# Fitting a minibinder to an AAA-type ATPase domain

The surface this binder covers is made mostly of loops, with a little strand and helix, and it mixes aromatic and aliphatic side chains with lysines. It belongs to an ATPase AAA-type core domain-containing protein from Geminigeraceae, and the sequence shown may be a single domain of that protein.

Target sequence: MGWLTHVYEVEATMKGSREEVADAIREIIKSTKHYALMDNADSLFKRPGDKHDIKHAYLNSVVDPNALLVVGTCTSPLMKFVDDIAFTVISSGDGVTVKGLSVSRIGEGDMFKNKKNIETVLKLLSQKNEMYKASSKKVIRS

Starting minibinder, 63 residues: SIGALYFILQVSLYYQMRNKLGFSEDEAEKKFYRFVDIVSDNDPVTEDELRALYDAYMAEVRQ

On the target, Met1, Trp3, Lys33, His34, Pro77, Leu78, Met79, Met111 and Phe112 lie in loops, Phe81 in a strand, and Lys115 and Lys116 in a helix. All structures and outcomes here are computed predictions, not measurements.

Each trial makes one or more replacements in the working design, the best binder so far, and is judged against it. Replacements always refer to binder positions.

## Trial 1: V11P and E29A

There is reason to expect that V11P with E29A weakens binding. Neither the start nor the variant can be placed reliably on the target, so contacts offer no explanation. Proline may disrupt helix 1, while alanine removes a charge from helix 2. The start remains the working design.

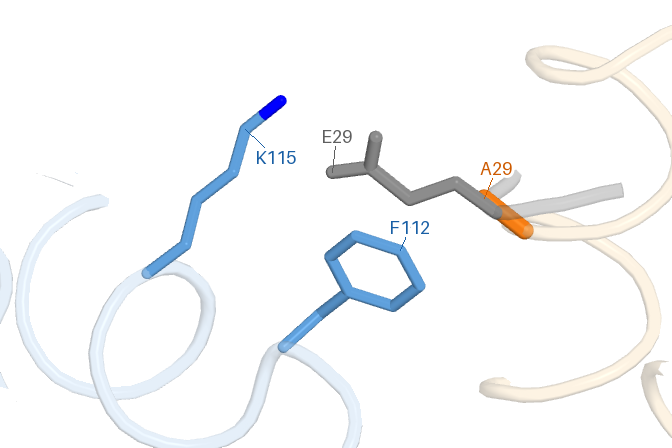
E29A near target Phe112 and Lys115, with the old side chain gray, the new one orange and target residues blue. The close-ups each come from a single predicted structure, whose polar contacts are dashed; the text counts only contacts that most of the models share.

## Trial 2: Y14H and L50Y

The prediction for Y14H with L50Y is reduced affinity. Helix 1 gets a smaller, more polar ring and helix 3 a bulkier side chain. The binding geometry stays uncertain, so neither change can be singled out, and both are dropped.

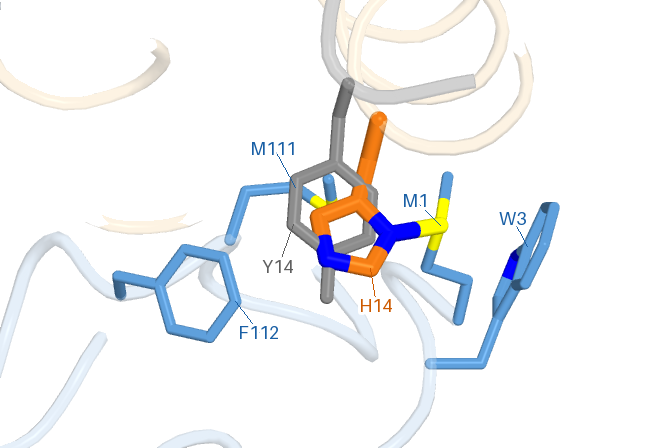
Y14H with target Met1, Trp3, Met111 and Phe112.

## Trial 3: Q10L

If Q10L is applied, binding is expected to stay about level. The variant does take up a defined position, with Leu10 of helix 1 against target Met111. The pairing is chemically sensible, but a plausible contact need not bring a gain. Gln10 stays.

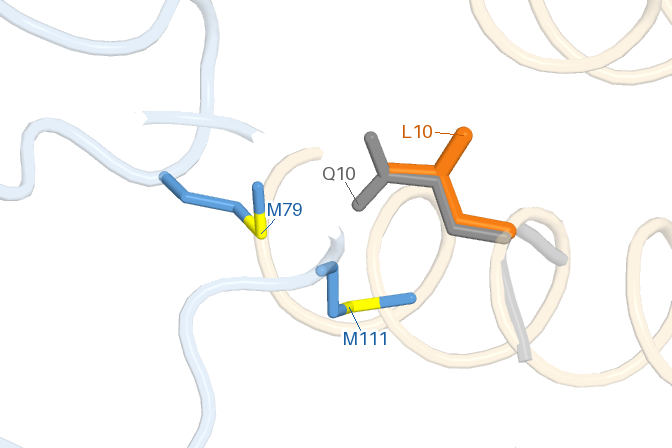
Q10L beside target Met79 and Met111.

## Trial 4: V11Q, R34K and S40D

It seems that V11Q, R34K and S40D together favor predicted binding. Where the start has no dependable placement, this variant rests Gln11 of helix 1 against target Trp3. On helix 2, Asp40 forms a salt bridge and a backbone hydrogen bond with target Lys33, and hydrogen-bonds to target His34. Binder Lys34 finds no lasting partner.

An acid beside a lysine and a histidine is an attractive explanation, although this trial cannot separate the replacements. All three enter the working design.

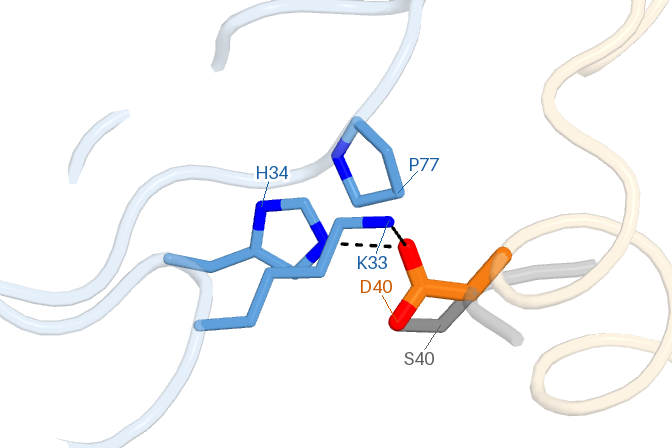
S40D with target Lys33, His34 and Pro77.

## Trial 5: Y6W and E29Q

Y6W with E29Q amounts to a predicted setback. In the working design, Tyr6 lies against target Leu78 and Met79, while Glu29 meets target Phe112 and forms a salt bridge with Lys115. The variant has no clear placement. Tryptophan may be too large, or neutral glutamine may miss the charge pairing. Neither is kept.

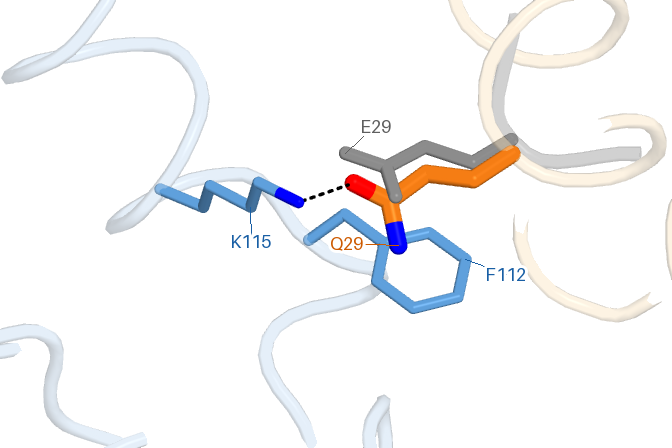
E29Q beside target Phe112 and Lys115.

## Trial 6: G3I, Q10T and Y33V

G3I, Q10T and Y33V leave the binder with far lower predicted affinity. Beforehand, Gly3 grazes target Leu78 and Met79, and Gln10 leans on target Met79 and Met111. Binder Tyr33, in helix 2, hydrogen-bonds to the target backbone at Met111 and Lys113 and touches Phe112 and Lys116.

Afterward, no reliable arrangement emerges. All three new side chains are beta-branched, a shape that suits helices less well than its unbranched counterparts and may also fit poorly here. The set is discarded.

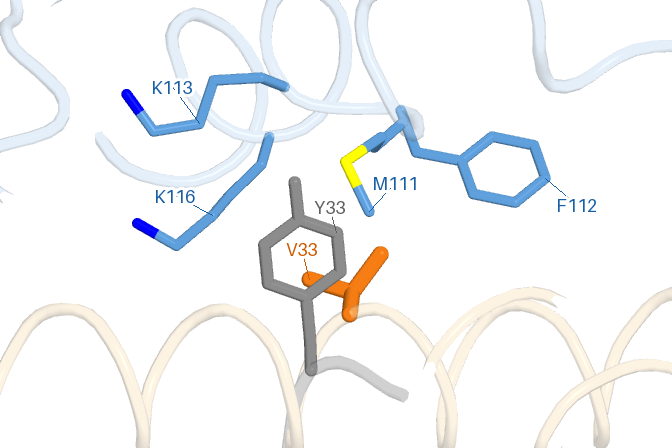
Y33V with target Met111, Phe112, Lys113 and Lys116.

## Trial 7: G3F

There is reason to expect that G3F makes binding much weaker. Glycine's light contact with target Leu78 and Met79 gives way to an uncertain complex. Helix 1 probably passes too close to this loop to admit a ring, a reading that also fits the isoleucine in trial 6. Gly3 stays.

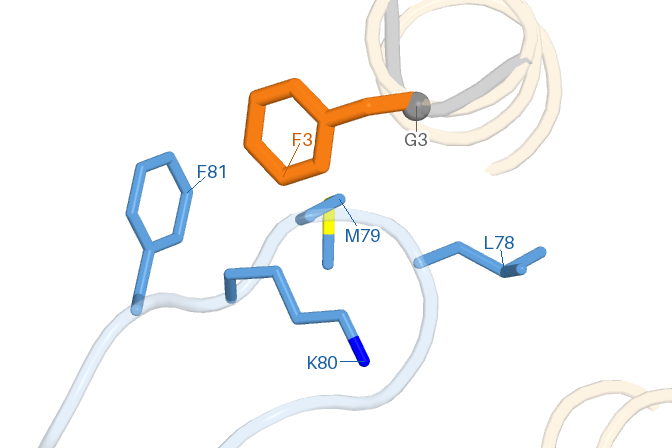
G3F, with the variant laid onto the earlier design's pose, near target Leu78, Met79, Lys80 and Phe81.

## Trial 8: Y6V

The prediction for Y6V is essentially unchanged affinity. Valine reaches target Leu78 and Met79 as tyrosine does, though binder Gln10 loses contact with target Met79 and Met111. A smaller nonpolar group apparently suffices at position 6, but it offers no advantage and is not adopted.

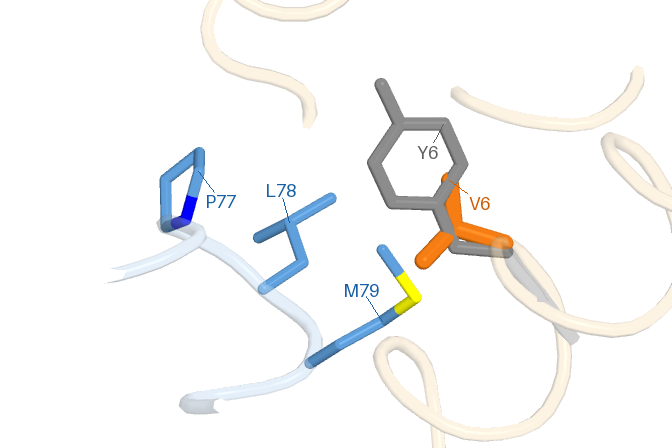
Y6V beside target Pro77, Leu78 and Met79.

## Trial 9: Y14L

If Y14L is applied, predicted binding goes down. Tyr14 of helix 1 sits against target Trp3 and Phe112, and with leucine the binder's position becomes doubtful. These aromatic partners may prefer a broad, flat ring to a branched aliphatic group. Tyr14 is retained.

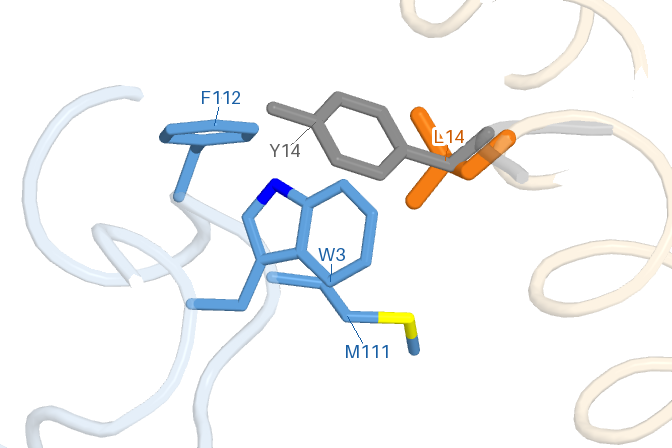
Y14L with target Trp3, Met111 and Phe112.

## Trial 10: Q11H and F32D

Q11H and F32D, placed in the working design, seem strongly unfavorable to modelled binding. Gln11 touches target Trp3, and Phe32 of helix 2 covers target Trp3 and Met111. The variant finds no convincing position. Burying a charge against nonpolar groups is costly, which makes Asp32 the likelier cause, though His11 may contribute. Both are rejected.

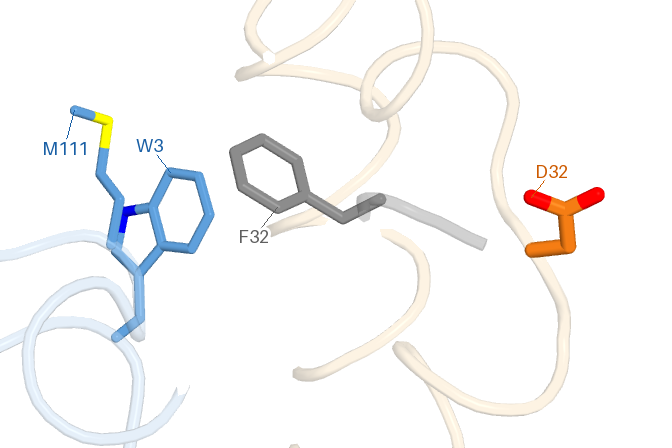
F32D, with the variant laid onto the earlier design's pose, beside target Trp3 and Met111.

## Trial 11: Q10W and E29V

Q10W with E29V is a large predicted setback. Gln10's contacts with target Met79 and Met111 and Glu29's salt bridge to target Lys115 give way to an unresolved interface. Tryptophan may crowd the methionines, and valine cannot pair with a charge. The working design is unchanged.

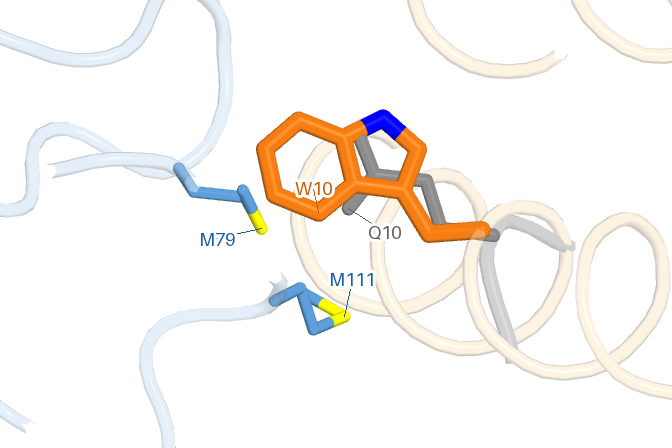
Q10W near target Met79 and Met111.

## Trial 12: F7L, Q10F and E29H

F7L, Q10F and E29H are predicted to render the binder far less able to hold the target. Phe7 of helix 1 normally nestles against target Met79, Phe81 and Met111, sharing the methionines with Gln10. The variant, which cannot be placed with confidence, shrinks one side chain, enlarges the other and removes the acid facing target Lys115. Any of these could matter, and none is kept.

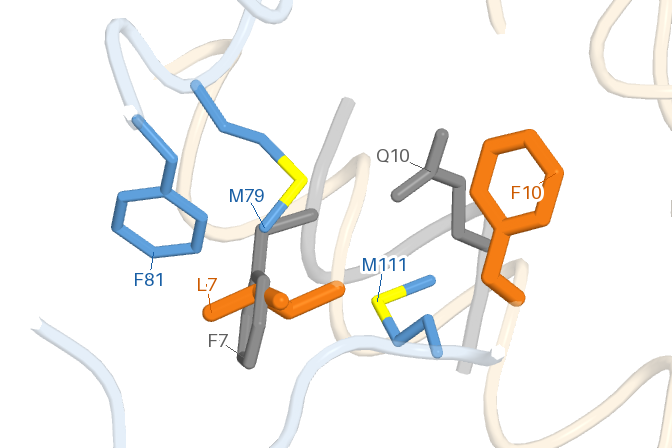
F7L and Q10F with target Met79, Phe81 and Met111.

## Trial 13: Y6F and D55E

There is reason to expect that Y6F with D55E strengthens binding. Phe6 keeps tyrosine's contacts with target Leu78 and Met79 and adds Pro77, which binder Asp40 now also reaches. Position 55, in helix 3, has no consistent target contact before or after.

Removing the hydroxyl plausibly suits this nonpolar loop, although an indirect effect of Glu55 cannot be excluded. Both replacements join the working design.

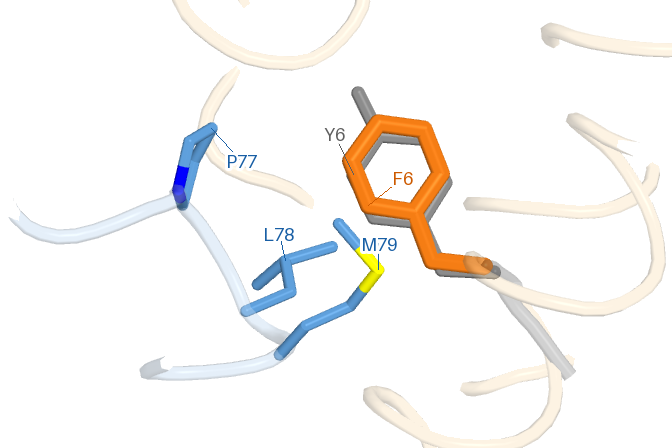
Y6F beside target Pro77, Leu78 and Met79.

## Trial 14: Y33N

The prediction for Y33N is greatly enhanced affinity. In the working design, binder Tyr33 hydrogen-bonds to the target backbone at Phe112 and Lys113 and presses against Phe112 and Lys116. Asn33 only brushes those last two.

The contacts do not explain the gain. Perhaps a small polar residue lets helix 2 settle more comfortably. Valine is also small, but it is nonpolar and appears in trial 6 only alongside other changes. Y33N is carried forward.

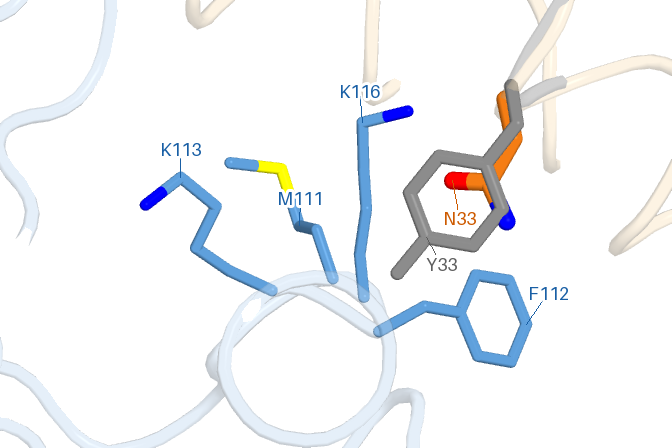
Y33N with target Met111, Phe112, Lys113 and Lys116.

## Trial 15: V39A, D40N and P44V

If V39A, D40N and P44V are applied, expected binding falls sharply. Position 39 in helix 2 and position 44 in the following loop skim target Leu78 both before and after. Asn40 still touches target Pro77 but loses all of aspartate's interactions with target Lys33 and His34. Elsewhere, binder Gln10 leaves target Met79, and binder Asn33 contacts target Lys116 more fully.

The missing charge at position 40 is the most plausible cause, though it is not tested alone. The set is dropped.

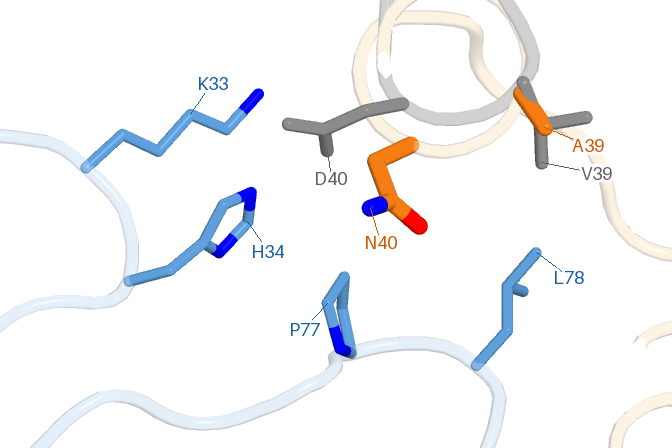
D40N and V39A with target Lys33, His34, Pro77 and Leu78.

## Trial 16: D26G, E29F and P44Q

It seems that D26G, E29F and P44Q are highly unfavorable to predicted binding. Phe29 still lies against target Phe112 and Lys115, but the salt bridge is gone. Position 26 has no stable target contact in either form, though glycine may loosen helix 2.

Gln44 gives up proline's slight contact with target Leu78, which binder Val45 now meets. Asp40 loses some of its hold on target Lys33, and Gln10 parts from target Met79. The loss may have several sources, and the working design stands.

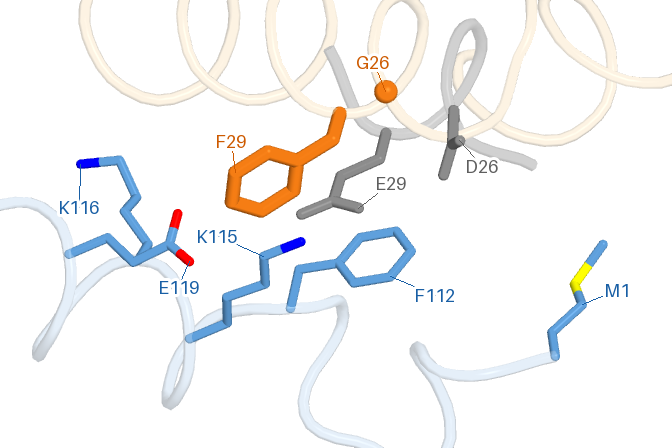
E29F and D26G with target Met1, Phe112, Lys115, Lys116 and Glu119.

## Trial 17: P44K

P44K comes out as a neutral change in predicted binding. Lys44 finds no regular partner, while binder Val45 takes over at target Leu78. Asp40 loses its salt bridge and other contacts with target Lys33, but backbone hydrogen bonds appear from Asp40 to target His34 and from binder Asp41 to target Lys33. These exchanges may roughly cancel. Pro44 stays.

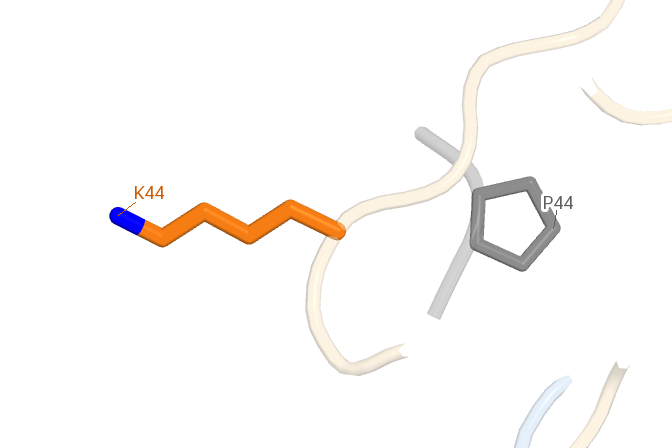
P44K, with the old binder laid onto the new pose and no target residue close enough to be drawn.

## What this target wants from a binder

The best design overall comes from trial 14. It carries Y6F, V11Q, Y33N, R34K, S40D and D55E, has a confidently modelled interface, and is predicted to bind far better than the start.

Final sequence: SIGALFFILQQSLYYQMRNKLGFSEDEAEKKFNKFVDIVDDNDPVTEDELRALYEAYMAEVRQ

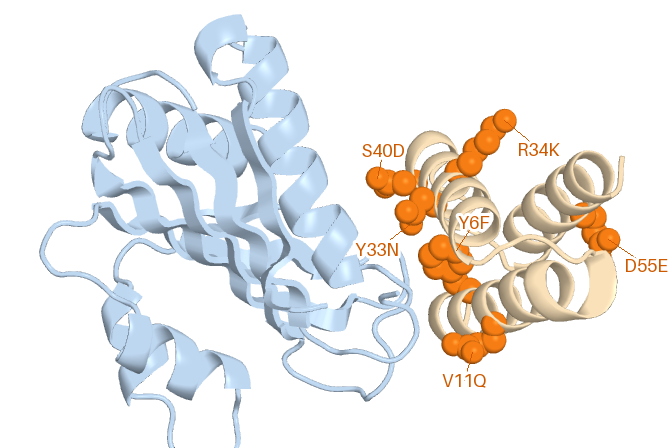
The final complex, with the target pale blue, the binder pale orange and side chains that differ from the start as orange spheres.

The predictions favor an aromatic core. On helix 1, Phe6 covers target Leu78 and Met79, and Phe7 meets target Met79, Phe81 and Met111. Binder Tyr14 and Phe32 engage target Trp3 and Phe112, while binder Ile2 and Leu50 add aliphatic contacts with target Leu78. Glutamines serve at binder positions 10 and 11, with leucine tolerated at 10 in the starting design.

Around this core, the predictions favor acids facing the target's lysines: Glu29 with Lys115, Asp37 with Lys116, and Asp40 and Asp43 with Lys33. Support for Glu29 and Asp40 comes from combined replacements, and for the others from the modelled structure alone.

They also favor restraint in size, with glycine at binder position 3 and asparagine rather than tyrosine at 33. The changes to avoid are bulk at 3 and leucine at 14 and, less certainly, large rings at 10, tryptophan at 6, a negative charge at 32 and loss of the acids at 29 and 40.